User: The target is a bacterial dinitrogenase iron-molybdenum cofactor biosynthesis domain-containing protein.

Target sequence: MKVILIGEHDKGLGTPFPASTVSGKRRRTIIADVGLNCALGNAFIFVMGGKTHPNDLTSMTAGFDVVVALGAVAENACIEQGISPTRLPHPAVRGQAQLAALRDGLGALAIRQRGGGQ

Starting nanobody, numbered sequentially: DVQLVESGGGLVNPGGSLRLSCAASGRLFDAIWTGWFRQAPGKEREFVVAITRNGGIVDAVSLEGRFTISRDNAKNTVYLQINSLRPEDTAVYYCASDSGRRVNYPGGESGYAYWGQGTLVTVSS

The predicted pose of the binder on its target:
Amino acid sequence: MKVILIGEHDKGLGTPFPASTVSGKRRRTIIADVGLNCALGNAFIFVMGGKTHPNDLTSMTAGFDVVVALGAVAENACIEQGISPTRLPHPAVRGQAQLAALRDGLGALAIRQRGGGQ
Amino acid sequence: DVQLVESGGGLVNPGGSLRLSCAASGRLFDAIWTGWFRQAPGKEREFVVAITRNGGIVDAVSLEGRFTISRDNAKNTVYLQINSLRPEDTAVYYCASDSGRRVNYPGGESGYAYWGQGTLVTVSS
């Protein structure tokens, strides 16, 4: 089962979910903890002058079995391009219930990926 | 047609960094995906990271964000910055691009029409 997680943007750092950001570090830590094998991408990139530009999400998500949007901005970007993602909380949320929902959602995907259909 | 030539491989110490280059001849910017794969001795070739023509990036989560792709339009070149190198990163690194005709899964080798010859990275233990 091929899974891609779509974040909002890379904060201009040139890599998806950079470990130097709170959201990047938390996201990668949770993914490692639950044992999910996935690709990571963002809905937007920064371009020259500090502006954002939407990525071609149709190309980025092509061939994945599950597209996960992390937060409302990523979800809306997917929907605008005709993609129906699974929505999970943004990794930078501060509430314990939302962090638990993020971890539980990613954990459920990891279980299914490991052969949950037996 | 596109020809891809990787360079910049070599021997590095653990914890070090290395920058690989993928120089393209022809129409690299017609490609939808340009990416890096690697093949460790005795293992299957695996996806590392890819960039779209618009600058969107997708990487493999197992690489912990240590691999950063970029492009230089003036030089028709794509780069792979590898940081915090580990012995398990020892592999031949391949640059690849699609033909611009087919939207495909960026981690799938079959979607890439053009491949370089590879450049060897060895991380001493």

Advisor: All structures and binding effects discussed here are computed predictions, not measurements.

User: What do the binder mutations I32→V, Y105→N and P106→S do?

Advisor: I32 grazes target S59. In CDR3, Y105 lies against target K2, G63 and F64 and shares a backbone hydrogen bond with A62, while P106 rests on target F64. The mutant ranks better and becomes the baseline. V32 has no lasting contact, N105 meets target A62 and G63, and S106 touches target M60 and hydrogen-bonds to its backbone. Binder W33 gains a hydrogen bond to target S59. These polar bonds may outweigh the lost ring packing.

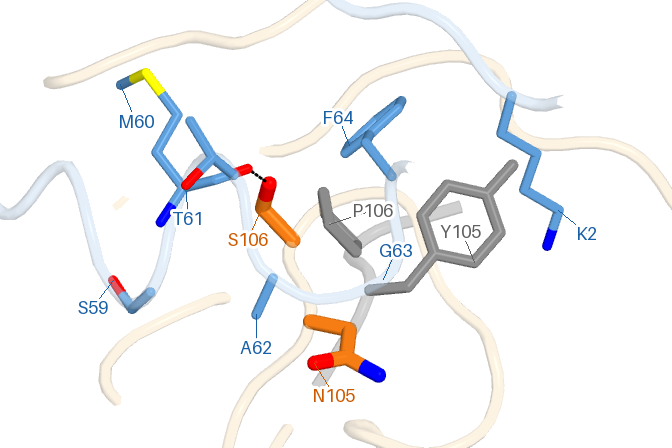
Y105→N and P106→S near target M60, A62 and F64, with old side chains gray, new ones orange and target residues blue. Throughout, dashed lines are the polar contacts of just the one model drawn; the text follows the consensus of the predictions, so the two can differ.

User: What about G56→L, R102→G and S106→E?

Advisor: G56 skims target I45 and N55, R102 brushes target D56, and S106 bonds to the target's M60 backbone. Predicted affinity falls sharply, and no reliable pose emerges. Glutamate may be unable to replace serine's short, hydrogen-donating side chain.

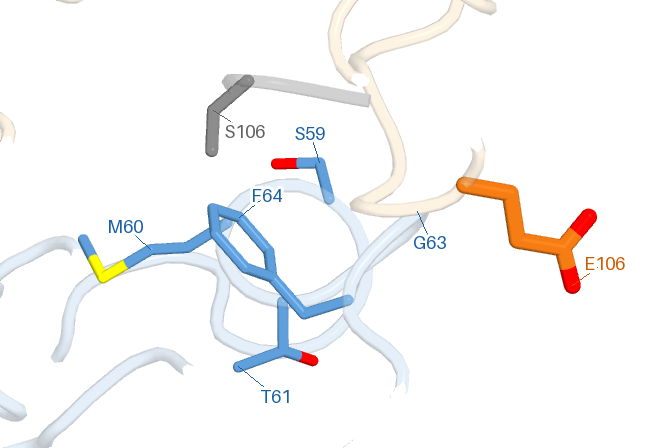
S106→E overlaid on the earlier pose, near target M60 and F64.

User: And I57→Q, N105→T and S106→Y?

Advisor: I57 sits against target G14 and P16, N105 against target A62 and G63, and S106 against target M60. This mutant ranks far worse and cannot be placed with confidence. Making a hydrophobic contact polar or crowding serine's site could each be responsible.

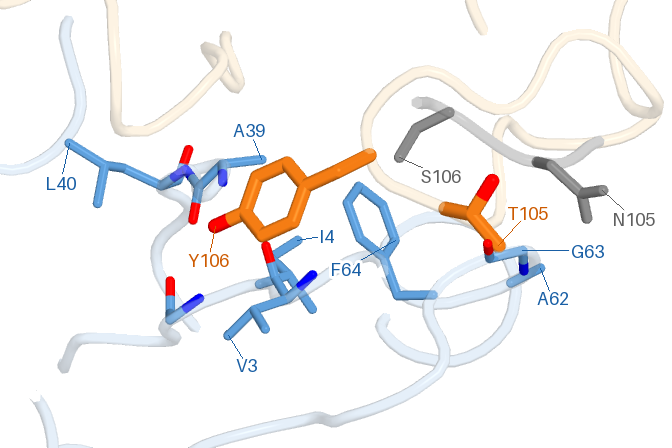
S106→Y and N105→T overlaid on the earlier pose, near target I4, A62 and F64.

User: How do V58→I, N105→I and S106→D fare?

Advisor: V58 nestles against target I4 and M60, while N105 and S106 contact target A62, G63 and M60. The set is predicted to destabilize the complex severely, leaving its geometry uncertain. Valine's site may have no room for an extra carbon, though the CDR3 mutations could matter as much.

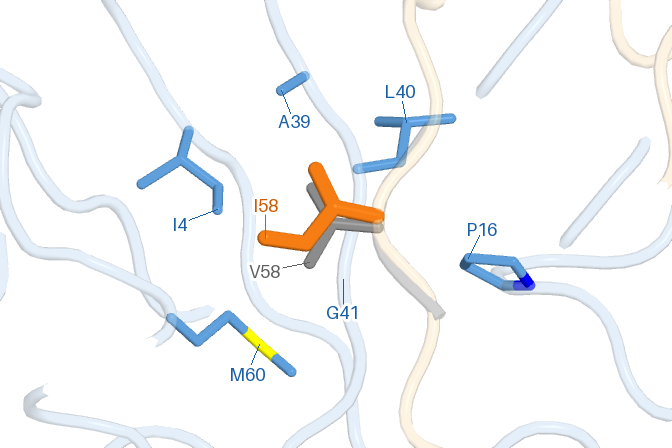
V58→I among target I4, L40 and M60.

User: What happens with G56→R, N105→H and S106→A?

Advisor: G56 lightly touches target I45 and N55, N105 meets target A62 and G63, and S106 bonds to target M60. Predicted affinity falls steeply, with no dependable pose. Alanine lacks serine's hydroxyl, so a lost hydrogen bond is one plausible cause.

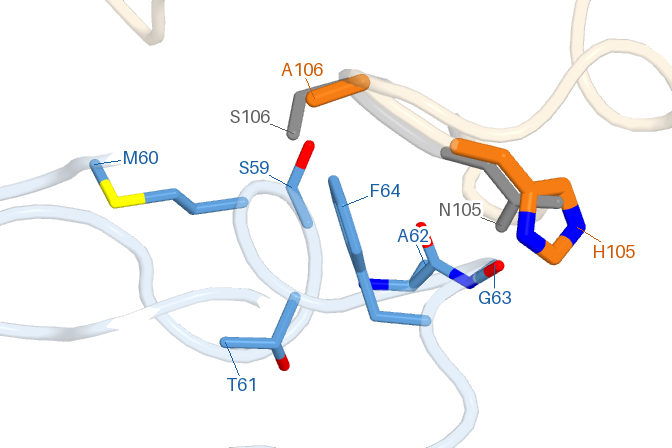
S106→A and N105→H beside target M60, A62 and G63.

User: How about N104→L, N105→W and G107→L?

Advisor: N104 grazes target S59 and A62, N105 rests on target A62 and G63, and G107 brushes target F64. These mutations are predicted to impair binding greatly, and the binder finds no clear placement. Three larger hydrophobic residues may distort this stretch of CDR3.

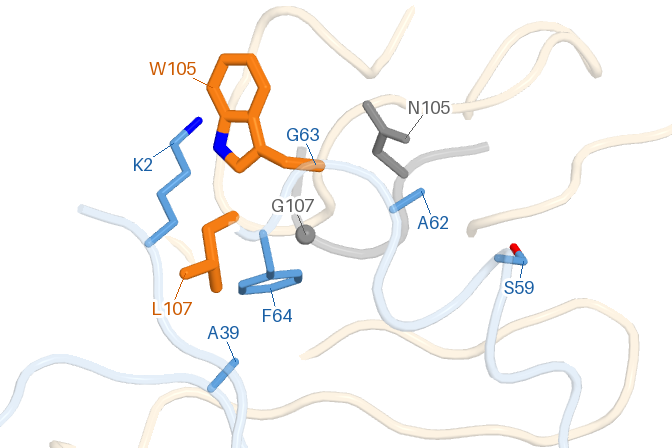
N105→W and G107→L near target A62, G63 and F64.

User: And G56→S, S106→H and G107→D?

Advisor: G56 skims target I45 and N55, S106 bonds to target M60, and G107 just reaches target F64. The mutant ranks far worse, without a trustworthy pose. Losing either serine's bond or the glycines' backbone freedom might explain it.

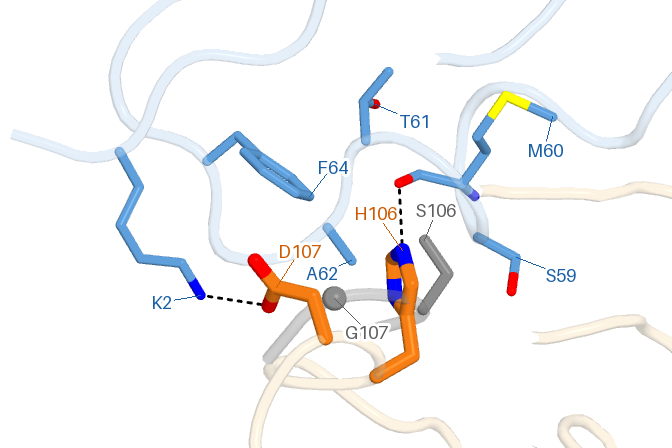
S106→H and G107→D near target K2, M60 and F64.

User: What do N54→F and G55→L do in CDR2?

Advisor: Both original residues only brush target I45. Predicted affinity falls. The larger hydrophobic replacements make the same faint contact, so the contacts do not explain the loss.

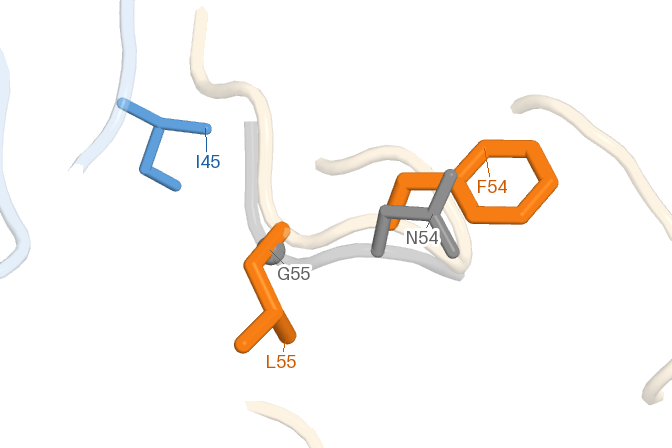
N54→F and G55→L beside target I45.

User: What about V58→W, N104→L and N105→H?

Advisor: V58 fits against target I4 and M60, N104 grazes target S59 and A62, and N105 meets target A62 and G63. The combination is predicted to destabilize the complex greatly, and no convincing pose remains. Tryptophan is plausibly too large for valine's site, but its effect is not isolated.

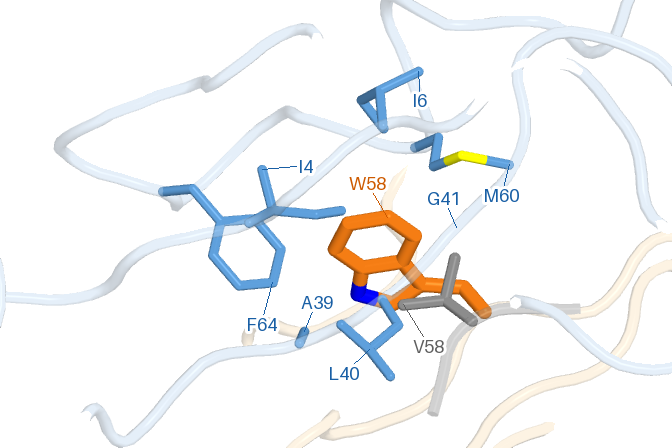
V58→W overlaid on the earlier pose, among target I4, L40 and M60.

User: How do D59→N and R102→Y fare?

Advisor: D59 forms a salt bridge with target R28 and a backbone hydrogen bond with target L40, while R102 brushes target D56. The pair ranks far worse, with no reliable placement. Asparagine may give up the charge pairing while offering nothing in return, and tyrosine could add to the loss.

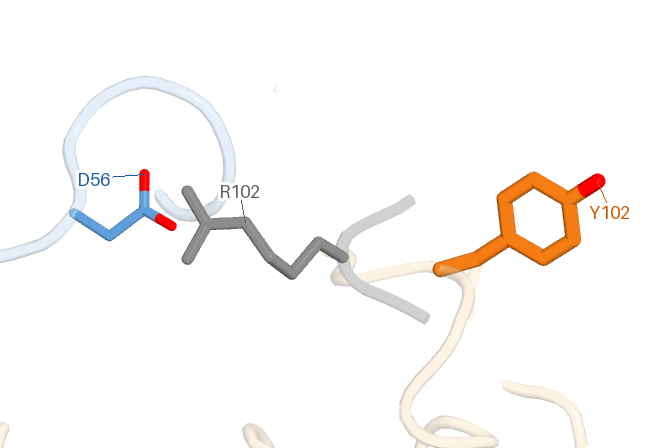
R102→Y overlaid on the earlier pose, near target D56.

User: And G55→L with G107→P?

Advisor: G55 lightly touches target I45, as G107 does target F64. This is predicted to impair binding. P107 now packs against target F64, while L55 still only skims target I45. Restricting the glycine backbones may cost more than the added contact returns.

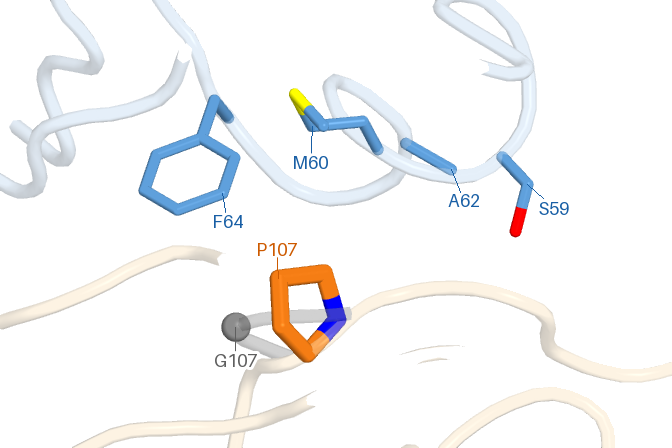
G107→P near target M60, A62 and F64.

User: What happens with G55→H, V58→I and N104→H?

Advisor: G55 grazes target I45, V58 lies against target I4 and M60, and N104 brushes target S59 and A62. Predicted affinity falls a long way, and the pose is unresolved. Another loss with a larger residue at binder position 58 suggests a tight fit, although other mutations accompany it each time.

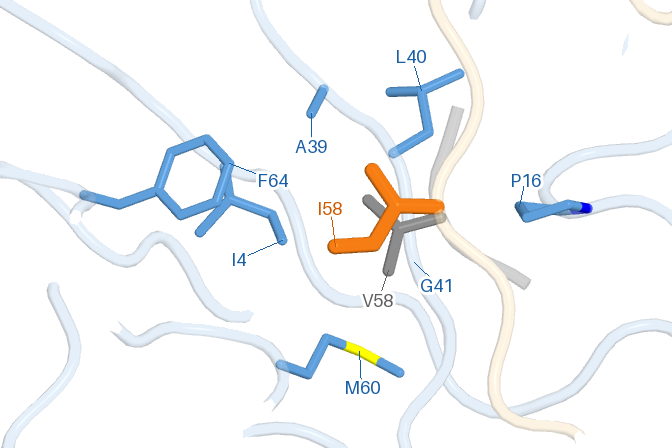
V58→I near target I4, P16 and M60.

User: How about D59→V, N104→S and N105→Y?

Advisor: D59 pairs with target R28 and the L40 backbone, N104 skims target S59 and A62, and N105 rests on target A62 and G63. The mutant is predicted to improve binding and becomes the baseline. V59 keeps the backbone bond and packs against target P16 and L40, S104 has no persistent contact, and Y105 meets target A62. Binder framework residue E64 gains salt bridges to target R27 and R28. Valine probably suits the hydrophobic patch while glutamate takes over the charge pairing, though all three mutations may contribute.

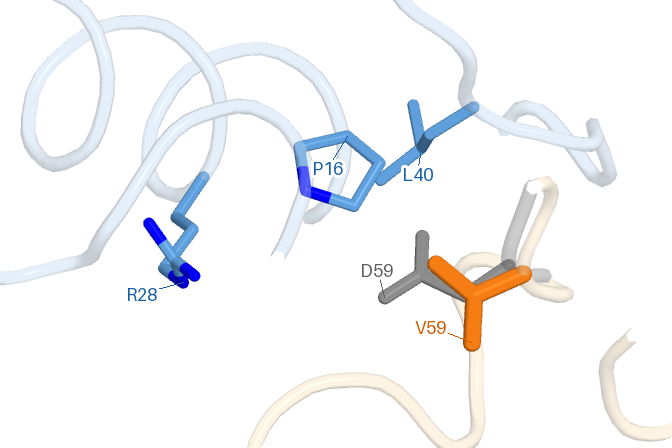
D59→V beside target P16, R28 and L40.

User: What do V59→D, S106→P and G107→T do?

Advisor: V59 lies against target P16 and L40, S106 now only grazes target A62 and F64, and G107 has no stable contact. The mutant ranks far worse. D59 bridges to target R28, hydrogen-bonds to T15, and keeps the P16 contact and L40 backbone bond. P106 meets target M60, and T107 target F64. However, binder E64 loses both salt bridges and binder W33 its packing against target S59, which may outweigh those gains.

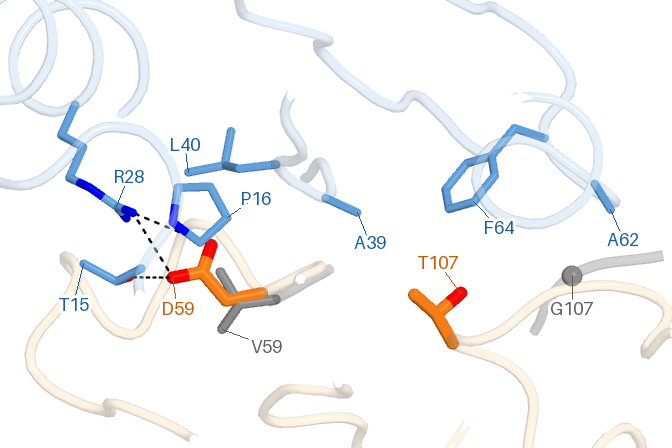
V59→D and G107→T with target T15, P16, R28, L40 and F64.

User: And V32→M, G56→S and G107→D?

Advisor: V32 brushes target S59, G56 skims target I45 and N55, and G107 has no regular partner. Predicted affinity falls sharply. S56 packs against target I45, and both it and binder N54 hydrogen-bond to target N55. M32 makes no lasting contact, and D107 grazes target K2 and G63. Meanwhile, binder W33 loses its bond to target S59, and binder V58 its packing against target I4. The new contacts may draw CDR2 away from a better position.

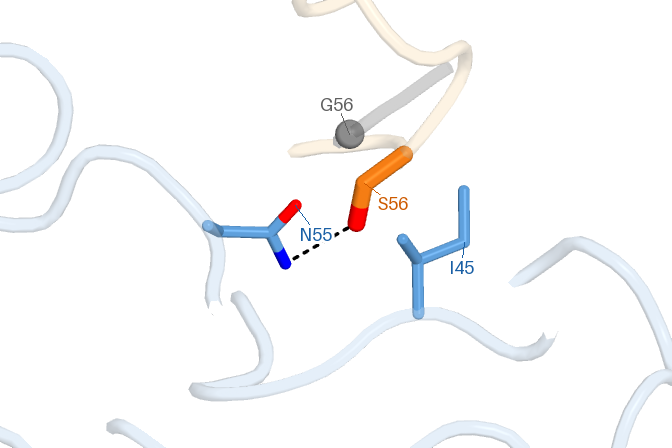
G56→S beside target I45 and N55.

User: What about V32→L and Y105→N?

Advisor: V32 just reaches target S59, and Y105 rests on target A62. The pair is predicted to stabilize the complex and becomes the baseline. L32 brushes target D56 and S59, while N105 meets both A62 and G63 on the target. Asparagine may fit this loop more neatly, but tyrosine also appears in an improved mutant, and leucine could contribute.

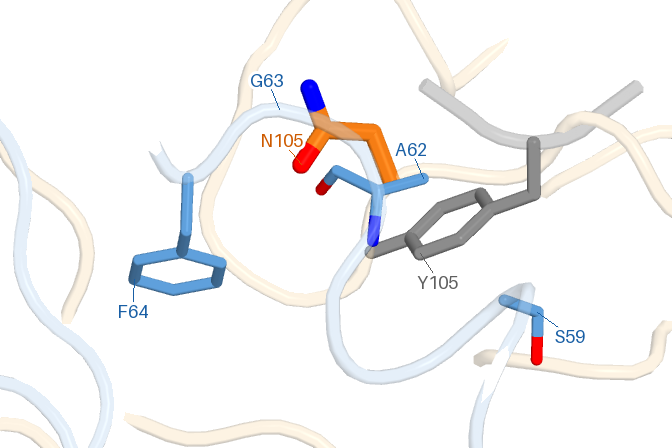
Y105→N near target A62 and G63, with the old binder overlaid on the new pose.

User: How do G55→S, R102→Y and G108→Y fare?

Advisor: G55 grazes target I45, R102 has no persistent contact, and G108 skims target K2. This mutant ranks worse. Y108 packs against target K2, G63 and F64, while S55 and Y102 gain nothing. The contacts alone do not account for the decline.

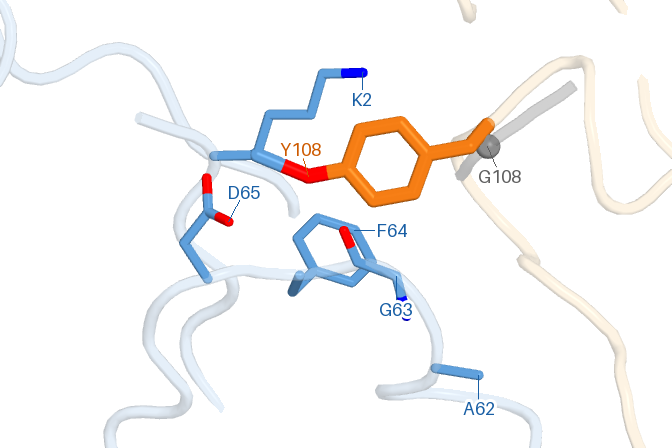
G108→Y near target K2, G63 and F64.

User: And V59→D with G107→T?

Advisor: V59 sits against target P16 and L40, and G107 brushes target F64. Together the mutations are predicted to impair binding severely. D59 keeps the backbone bond to target L40 and bridges to R28, and T107 meets target F64. Binder V61, R102 and S106 gain contacts with target N37, T58 and S59, respectively. Yet binder V58 loses its packing against target I4, and binder E64 loses its bridge to target R27 and packing against R28. Aspartate may compete with glutamate for the arginines, although G107→T accompanies both reversions.

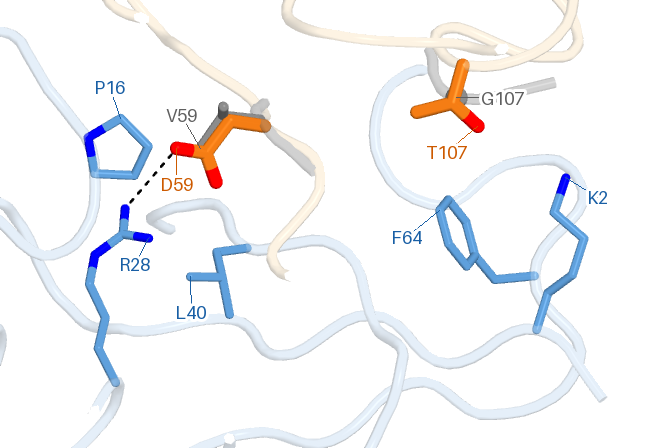
V59→D and G107→T near target P16, R28, L40 and F64.

User: Which design is best overall?

Advisor: It is the baseline carrying I32→L, D59→V, N104→S, Y105→N and P106→S relative to the start. It ranks far better than the starting nanobody, and its interface is predicted with confidence.

Final sequence: DVQLVESGGGLVNPGGSLRLSCAASGRLFDALWTGWFRQAPGKEREFVVAITRNGGIVVAVSLEGRFTISRDNAKNTVYLQINSLRPEDTAVYYCASDSGRRVSNSGGESGYAYWGQGTLVTVSS

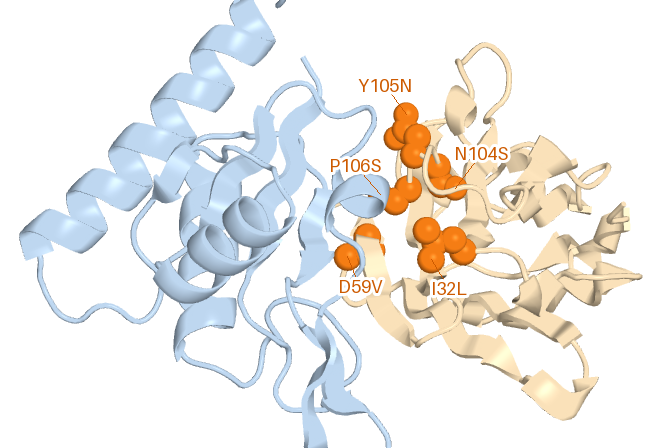
The final complex, with the target pale blue, the binder pale orange and side chains that differ from the start as orange spheres.

User: What does this target want from a binder?

Advisor: The predictions favor compact hydrophobic side chains along CDR2 and the adjoining framework: I57 on target P16, V58 on target I4 and M60, V59 on target P16 and L40, and V61 on target I31, C38 and L40. Backbone hydrogen bonds to target L40 and C38 secure this stretch. Acidic E64 on the binder pairs with target R27 and R28, and binder W33 supplies a ring against target S59 and M60 plus a hydrogen bond to S59. In CDR3, the favored residues are small and polar, with N105 against target A62 and G63 and S106 bonded to the target's M60 backbone.

Because the mutations come in groups, individual preferences remain inferences. On the binder, the predictions argue against enlarging V58, restoring aspartate at 59, or replacing S106 or the glycines at 55, 56 and 107. They also disfavor extra contacts gained at the expense of those made by W33, V58 or E64.